# Designing a minibinder against a Streptomyces acyl carrier protein

The target is an acyl carrier protein from an unclassified Streptomyces, or possibly one domain of it. The site in question is a stretch of helical surface with an adjoining loop.

Target sequence: MTVPRPLTKDELVRILASYGDRSPADVPDRVDSLEVAWVVHTVEERFGVELDLDDAQLTRMVTLDSVLDVLGSAVAAVAVAPDLPGPSAPSSPSALAVPGGERVGDTASGG

Starting binder, 89 residues: MSEKLQALKKIFNYIQKFLRIELAKGDDDDEELLEEFEKAYDMLRELYEEVKQSDDEEERKIAKEILEAFAEFIEKIKAEIAAKAKKKK

Computed backbone of the complex, before any changes:
């Protein structure tokens, strides 16, 4: 089921067009956060992979070209290493759970 | 049907990460951020409706818990935005 093929800009644009129920010609270059979430999900589904992008990769995805670059690289990386059985990979370090939230509020007490 | 549940979980995780990133950087876009939260809720609700058709009662319960957790997340973010707006002014 996993087909080793590259993600193309045409496919990306068609995914976004379908999501917004609009023509591919009407898809803007800028991609918002919900559109990225949908595209990532759709790509994972169509390529049969799990991408597990980190915050830096998510922040980079703001235009069609940047989304294509990040997801294309991520899909290619997964396709090259399908023999990882998926254990113990440090794909979700605890740092995302801690610095993402409530500590910043302490330093913002300049209120 | 577990595929639909996994899709719901994955999209929930991505949406939370994106909304946290937008909150951290978008102090001057509060109305647009709230609109994004409502769109995210609608997306998750559509996925929930697909899982709701599952014959597996546990899957339906988990999907409902995810939707409820996101609703609580939205309420917390709204409160944080309101608090920041008062301090900013």
């Amino acid at each position: 089921m996993t087909v080793p093929r590259p993600l193309t800009k045409d496919e990306l644009v068609r995914i976004l067009a379908s999501y917004g129920d609009r023509s591919p010609a009407d898809v803007p270059d800028r991609v918002d956060s919900l559109e990225v979430a949908w595209v990532v999900h759709t790509v994972e589904e169509r390529f049969g992979v799990e991408l597990d992008l980190d915050d830096a990769q998510l922040t980079r995805m703001v235009t069609l070209d940047s989304v294509l670059d990040v997801l294309g690289s991520a899909v290619a990386a997964v396709a090259v290493a399908p023999d990882l059985p998926g254990p113990s990979a440090p794909s979700s370090p605890s740092a995302l759970a801690v610095p993402g939230g409530e500590r910043v509020g302490d330093t913002a007490s300049g209120g | 049907m577990s595929e639909k549940l996994q899709a719901l979980k994955k999209i929930f995780n991505y949406i939370q990460k994106f909304l946290r990133i937008e909150l951290a950087k978008g102090d001057d876009d509060d109305e647009e951020l709230l609109e994004e939260f409502e769109k995210a809720y609608d997306m998750l609700r559509e996925l929930y409706e697909e899982v709701k058709q599952s014959d597996d009662e546990e899957e339906r319960k988990i999907a409902k818990e995810i939707l409820e957790a996101f609703a609580e997340f939205i309420e917390k973010i709204k409160a944080e935005i309101a608090a920041k707006a008062k301090k900013k002014k």

All structures here are computed, and so is every verdict on whether a swap strengthens, weakens or preserves binding; nothing is measured. Each variant is built on and compared with the baseline, the best design so far. Swaps always refer to the binder, which starts without a reliably modelled position on the target.

## Y14I/I21N

The Y14I/I21N variant is predicted to bind worse. Both swaps sit in helix 1, trimming an aromatic side chain and making a hydrophobic one polar. Neither design docks convincingly, so there are no contacts to explain the drop.

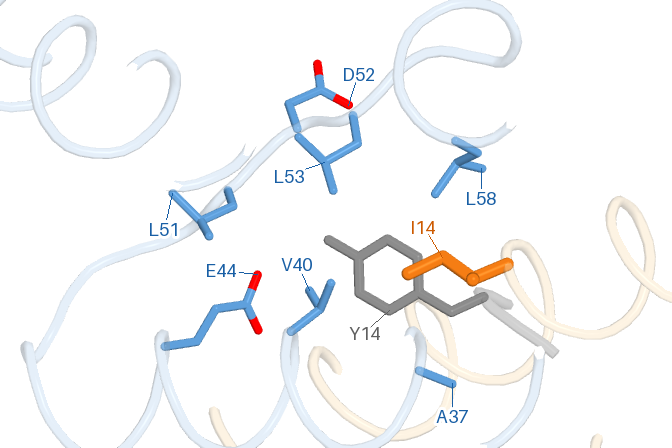
Y14I near target A37, V40 and E44, with the old side chain gray, the new one orange and target residues blue. In every panel, a dashed line is a polar contact in that particular model; the description keeps to bonds found in a majority of the models.

## F18E/R20K/E36K

With F18E/R20K/E36K, predicted association deteriorates. Helix 1 trades a ring for an acid and one base for another, while a charge flips in helix 2. Placement remains uncertain, leaving the cause open.

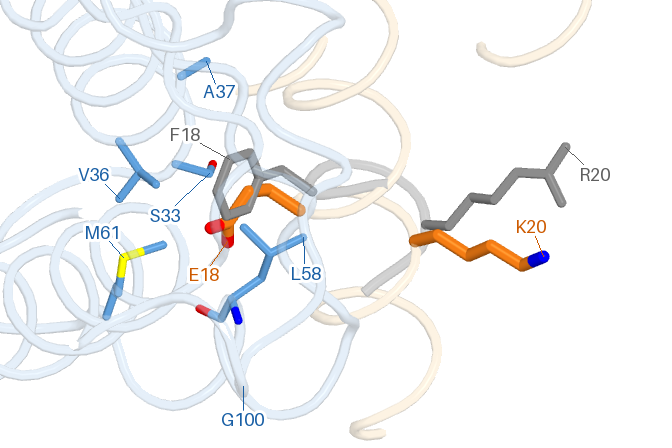
F18E and R20K with target S33, V36, A37 and L58.

## F18L

For predicted binding, F18L is beneficial, and it becomes the baseline. The binder now has a well-defined pose, with L18 nestled against target S33, V36, A37 and L58. My inference is that this mostly nonpolar patch accommodates a flexible aliphatic side chain better than a rigid ring.

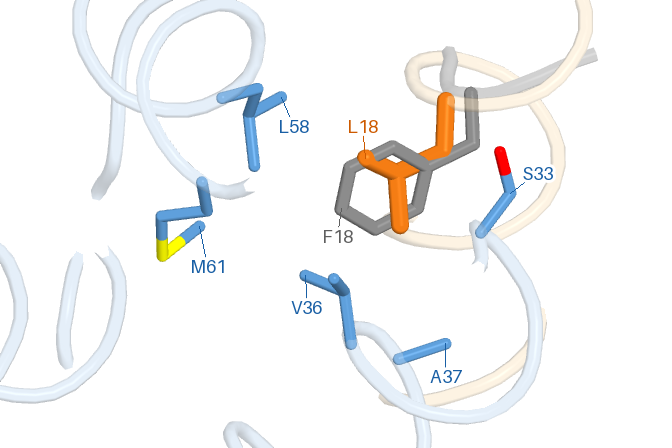
F18L beside target S33, V36, A37 and L58.

## Y14R/I21W/M43D

The Y14R/I21W/M43D change decreases predicted affinity, and the pose becomes uncertain. In the baseline, Y14 lies against target A37, V40 and E44, hydrogen bonding to E44 and the L51 backbone. Binder I21 meets target D55, L58 and T59, while M43 in helix 2 covers target Y19, L34 and W38. Putting charge or extra bulk into these contacts could be costly at any of the positions.

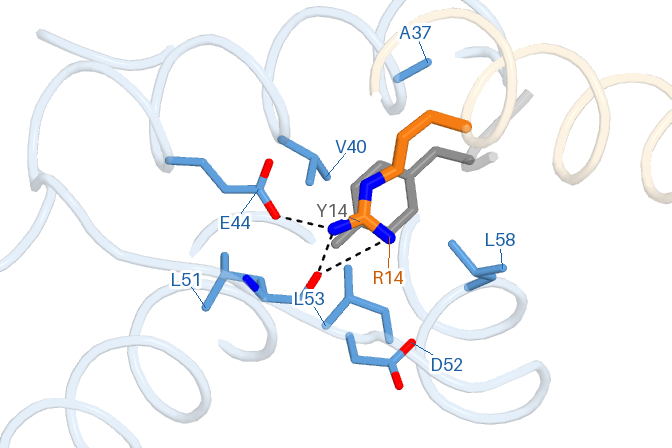
Y14R with target A37, V40, E44 and L51.

## K10M/I15K/L18V

The K10M/I15K/L18V variant is expected to bind worse, and it no longer docks reliably. Methionine cannot keep K10's salt bridge to target E44. Lysine brings a charge to where I15 touches target L34 and A37, and valine has less reach than L18. Any of these could contribute.

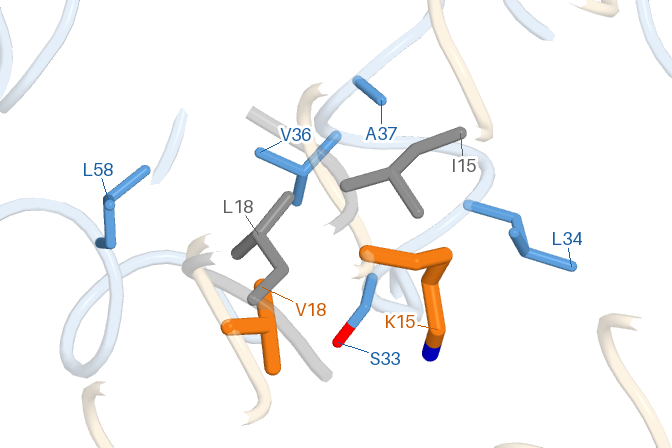
L18V and I15K near target L34, V36, A37 and L58.

## K10R

With K10R, modelled association improves, so the swap is kept. Lysine forms a salt bridge with target E44 and merely rests against E50, whereas arginine pairs with both. Its broad guanidinium group probably spans these acids more easily.

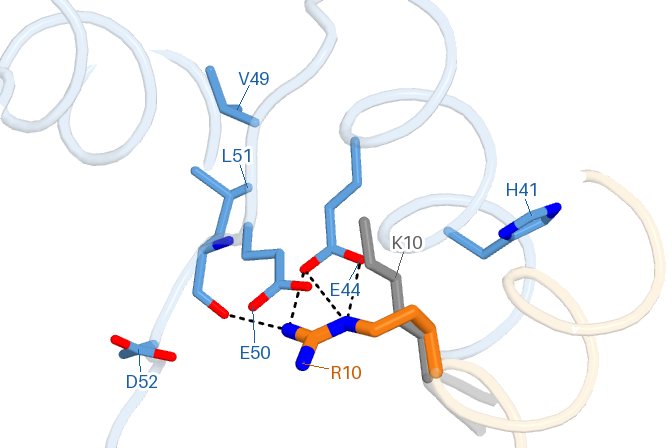
K10R beside target E44 and E50.

## A7E/Y14H/K39V

For predicted binding, A7E/Y14H/K39V is very harmful, leaving no dependable pose. In the baseline, A7 grazes target H41 and K39 leans on target L34. Y14 contacts target A37, V40, E44 and L53, with a hydrogen bond to E44. The smaller, more polar histidine may not cover that surface, though the other swaps could share the blame.

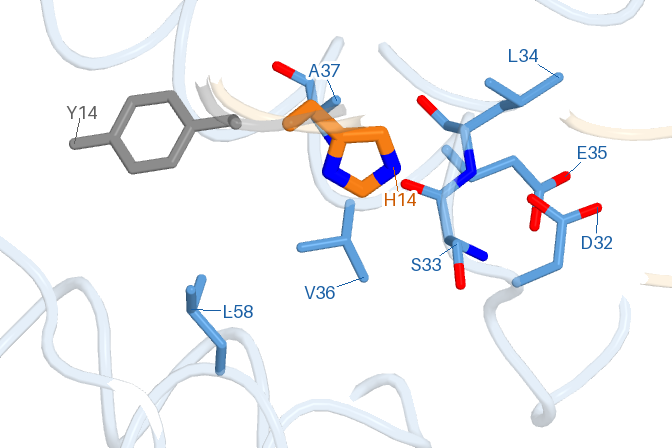
Y14H overlaid on the baseline pose, with target V36, A37 and L58.

## I15E/L18K/E22K

The I15E/L18K/E22K change sharply decreases predicted affinity, and docking becomes unreliable. Binder E22 only brushes target S33, but I15 sits against target L34 and L18 occupies the patch around V36, A37 and L58. Burying charges at those two positions is the likeliest problem.

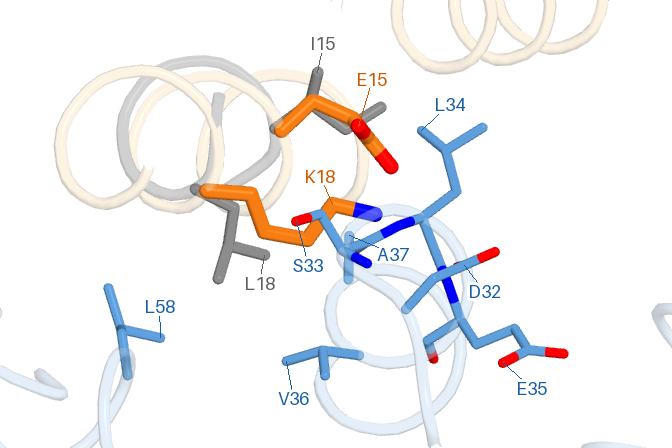
L18K and I15E overlaid on the baseline pose, near target L34, V36, A37 and L58.

## E36R

The E36R variant is predicted to bind about the same, and the baseline stays. The glutamate in helix 2 skims target S33 and L34, while arginine settles against L34. Meanwhile, binder R10 loses its salt bridge to target E50, so gain and loss may cancel.

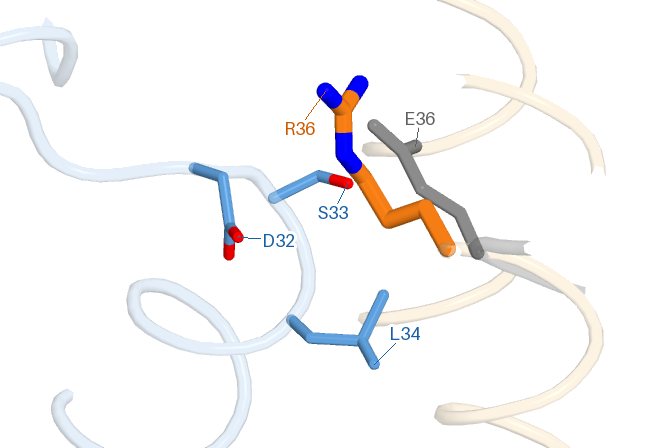
E36R near target D32, S33 and L34.

## I11V/E22V/K39L

With I11V/E22V/K39L, predicted association deteriorates badly and the pose is no longer trustworthy. Valine shortens the side chain that meets target W38 and H41. The other swaps remove charges, at E22 near target S33 and at K39 against target L34. These look like modest changes, and the contacts don't explain so large a drop.

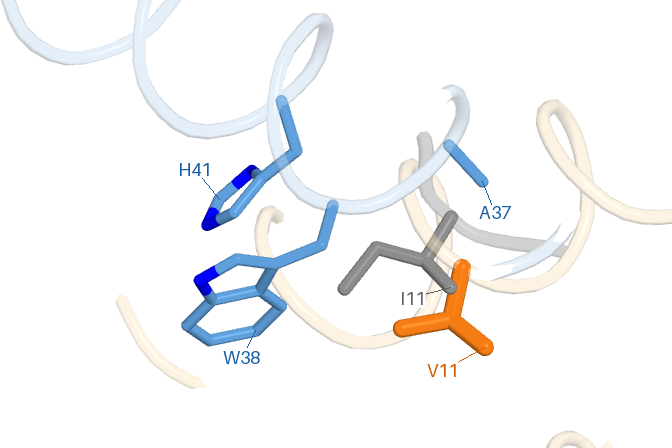
I11V overlaid on the baseline pose, with target A37, W38 and H41.

## A40M

For predicted binding, A40M is very harmful on its own. Alanine in helix 2 makes only glancing contact with target L34, yet methionine leaves the binder without a settled pose. Probably there is little room here, and a longer side chain crowds either L34 or the binder's own helices.

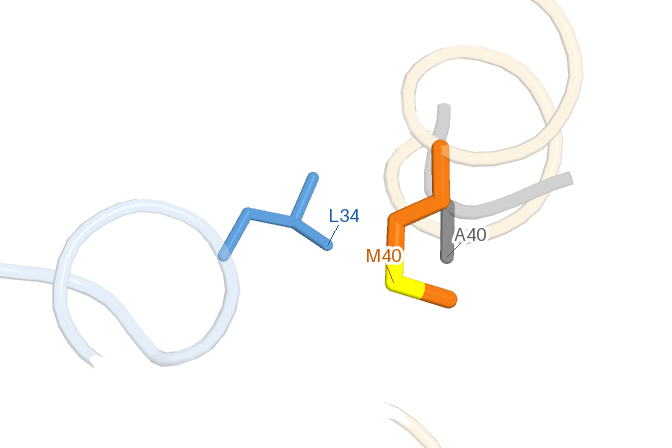
A40M beside target L34.

## I11L/L18I

The I11L/L18I change increases predicted affinity, and both swaps carry forward. Position 11 shifts from target W38 and H41 to A37, while I18 keeps leucine's partners. Binder E22 now rests against target S33 and hydrogen bonds to it, and Y14 lets go of target A37. This suggests a subtle reseating of helix 1.

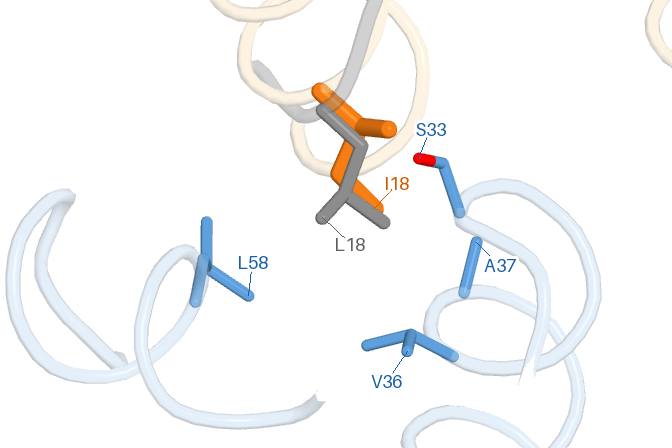
L18I with target S33, V36, A37 and L58.

## I18L/K39Q/K76E

The I18L/K39Q/K76E variant is expected to bind much like the baseline and is not kept. Position 18 holds the same patch, and Q39 brushes target L34 as lysine does. Position 76, in helix 3, has no lasting target contact with either charge. Binder E22 loses its packing against target S33, apparently at little cost.

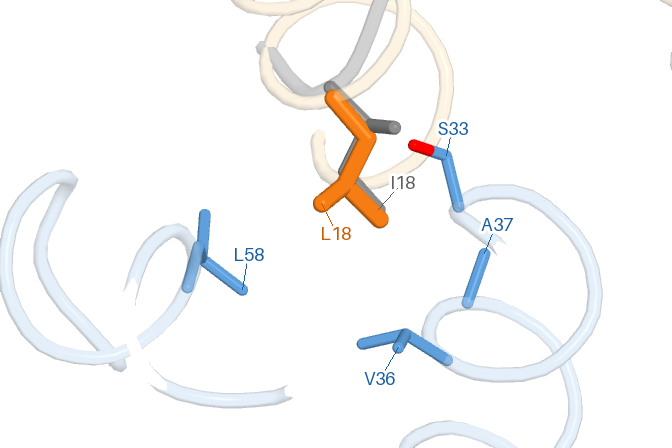
I18L with target S33, V36, A37 and L58.

## K9I

With K9I, modelled association holds, and the baseline is unchanged. Lysine at this helix 1 position has no consistent partner. Isoleucine just reaches L96 in the target's tail, a contact that seems too slight to matter.

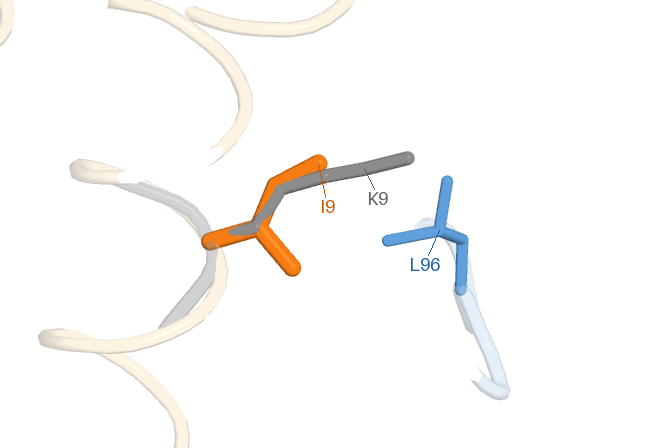
K9I and target L96, with the earlier binder overlaid on the variant's pose.

## F12Y/K17R/E22D

For predicted binding, F12Y/K17R/E22D is beneficial, making it the new baseline. R17 keeps lysine's hydrogen bond to the target's L53 backbone and its contact with L58, and adds a salt bridge to D55. The shorter D22 still hydrogen bonds to target S33 but no longer lies against it. Position 12 stays off the interface. The new salt bridge is a plausible cause, though it isn't tested alone.

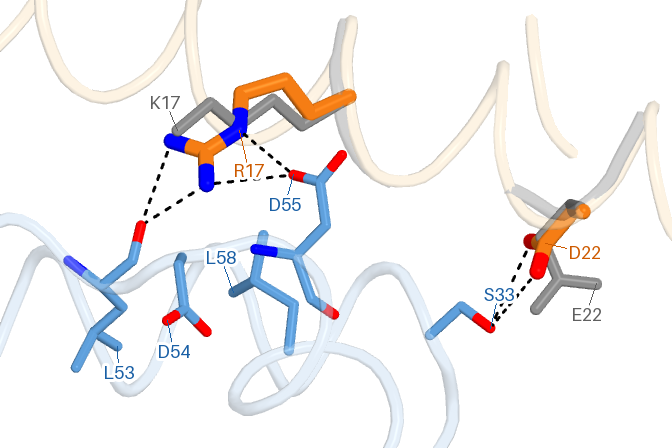
K17R and E22D with target S33, L53, D55 and L58.

## I18L

The I18L change leaves predicted affinity about where it is, so I18 stays. In this baseline, isoleucine touches target S33, V36 and A37. Leucine also reaches L58, and binder K39 gains contact with target L34. The two isomers look interchangeable here, so extra contacts need not mean a better design.

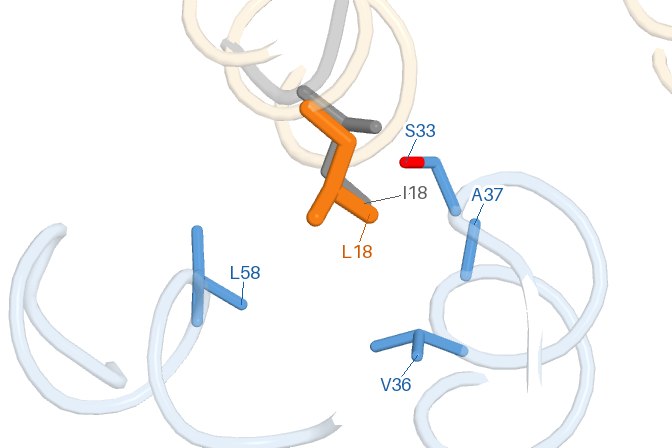
I18L beside target S33, V36, A37 and L58.

## Q6R/Q16R/I18L

The Q6R/Q16R/I18L variant is predicted to bind better, and all three swaps are kept. Where Q6 only skims target E50, R6 forms a salt bridge with it. Position 16 has no stable target contact before or after, and L18 again reaches target L58. Since I18L alone is neutral on the same baseline, the arginines probably matter, with R6 the more obvious candidate.

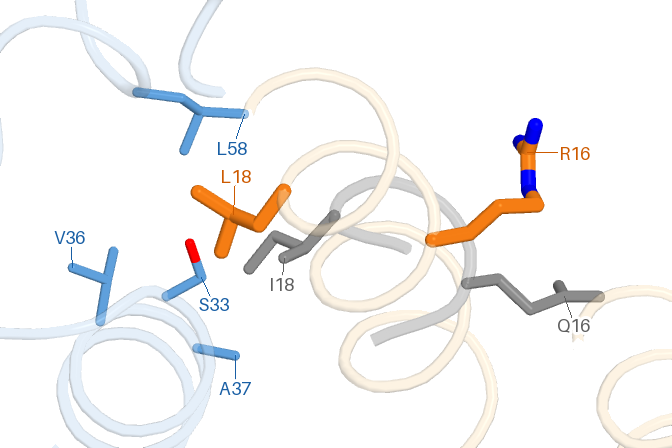
I18L and Q16R, with target S33, V36, A37 and L58.

## L18T/K39M/A40L

With L18T/K39M/A40L, predicted association deteriorates severely, and no clear pose survives. Threonine puts a shorter, polar side chain on L18's nonpolar patch. Binder K39 and A40 both touch target L34 in the baseline, and enlarging position 40 echoes A40M. Both poorer packing and crowding are plausible.

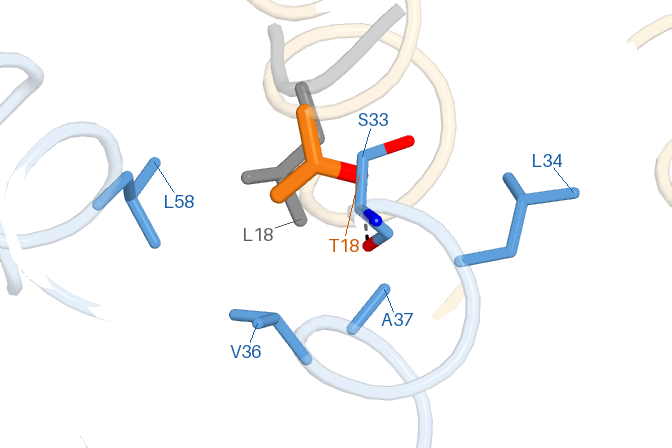
L18T near target S33, V36, A37 and L58.

## I15L/E36R/Q53K

For predicted binding, I15L/E36R/Q53K is beneficial, and it is kept. Position 15 moves from target L34 to A37, R36 contacts target L34 as glutamate does, and binder A40 loses touch with L34. Binder position 53, in helix 2, stays clear of the target. E36R alone is neutral on an earlier baseline, which points toward repacking by L15, but the contacts don't settle it.

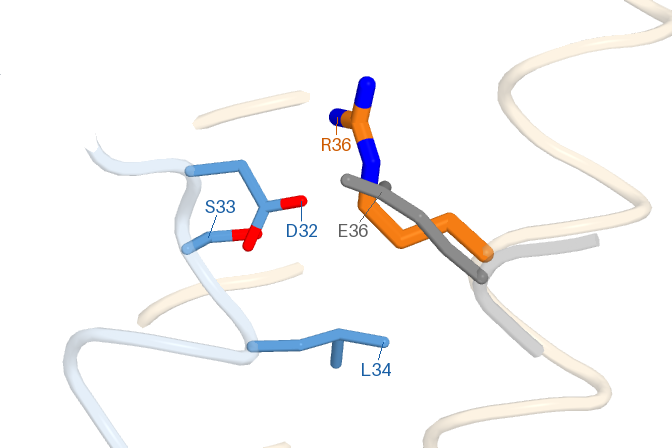
E36R beside target D32, S33 and L34.

## The resulting design

That last variant is the best overall, with a confidently modelled interface and far better predicted binding than the start. It carries Q6R/K10R/I11L/F12Y/I15L/Q16R/K17R/F18L/E22D/E36R/Q53K.

Final sequence: MSEKLRALKRLYNYLRRLLRIDLAKGDDDDEELLERFEKAYDMLRELYEEVKKSDDEEERKIAKEILEAFAEFIEKIKAEIAAKAKKKK

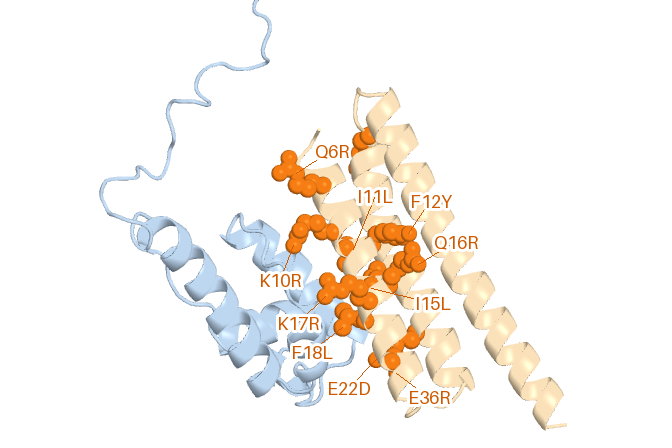
The final complex, with the target pale blue, the binder pale orange and side chains that differ from the start as orange spheres.

## What this target wants

The predictions favor a hydrophobic face on binder helix 1. Position 18 does best as leucine or isoleucine, against target S33, V36, A37 and L58. Leucines at 11 and 15 meet target A37, and I21 touches target L58. Binder Y14 covers target V40, L53 and L58 and hydrogen bonds to the L53 backbone.

Around that face, the models favor arginines opposite the target's acids: R6 with E50, R10 with E44 and E50, and R17 with D55. Only K10R shows this benefit in isolation. An acid at binder position 22 can hydrogen bond to target S33.

Helix 2 adds hydrophobic contacts, with M43 against target Y19, L34 and W38, and L47 against target W38 and H41. Its long R36 and K39 side chains lean on target L34.

The clearest thing to avoid is bulk at position 40, where the predictions favor keeping alanine. They also favor leucine over phenylalanine at 18. Variants that replace Y14, put charge at 15, 18 or 43, or shorten 18 to valine or threonine all fare worse computationally, though each carries other swaps too.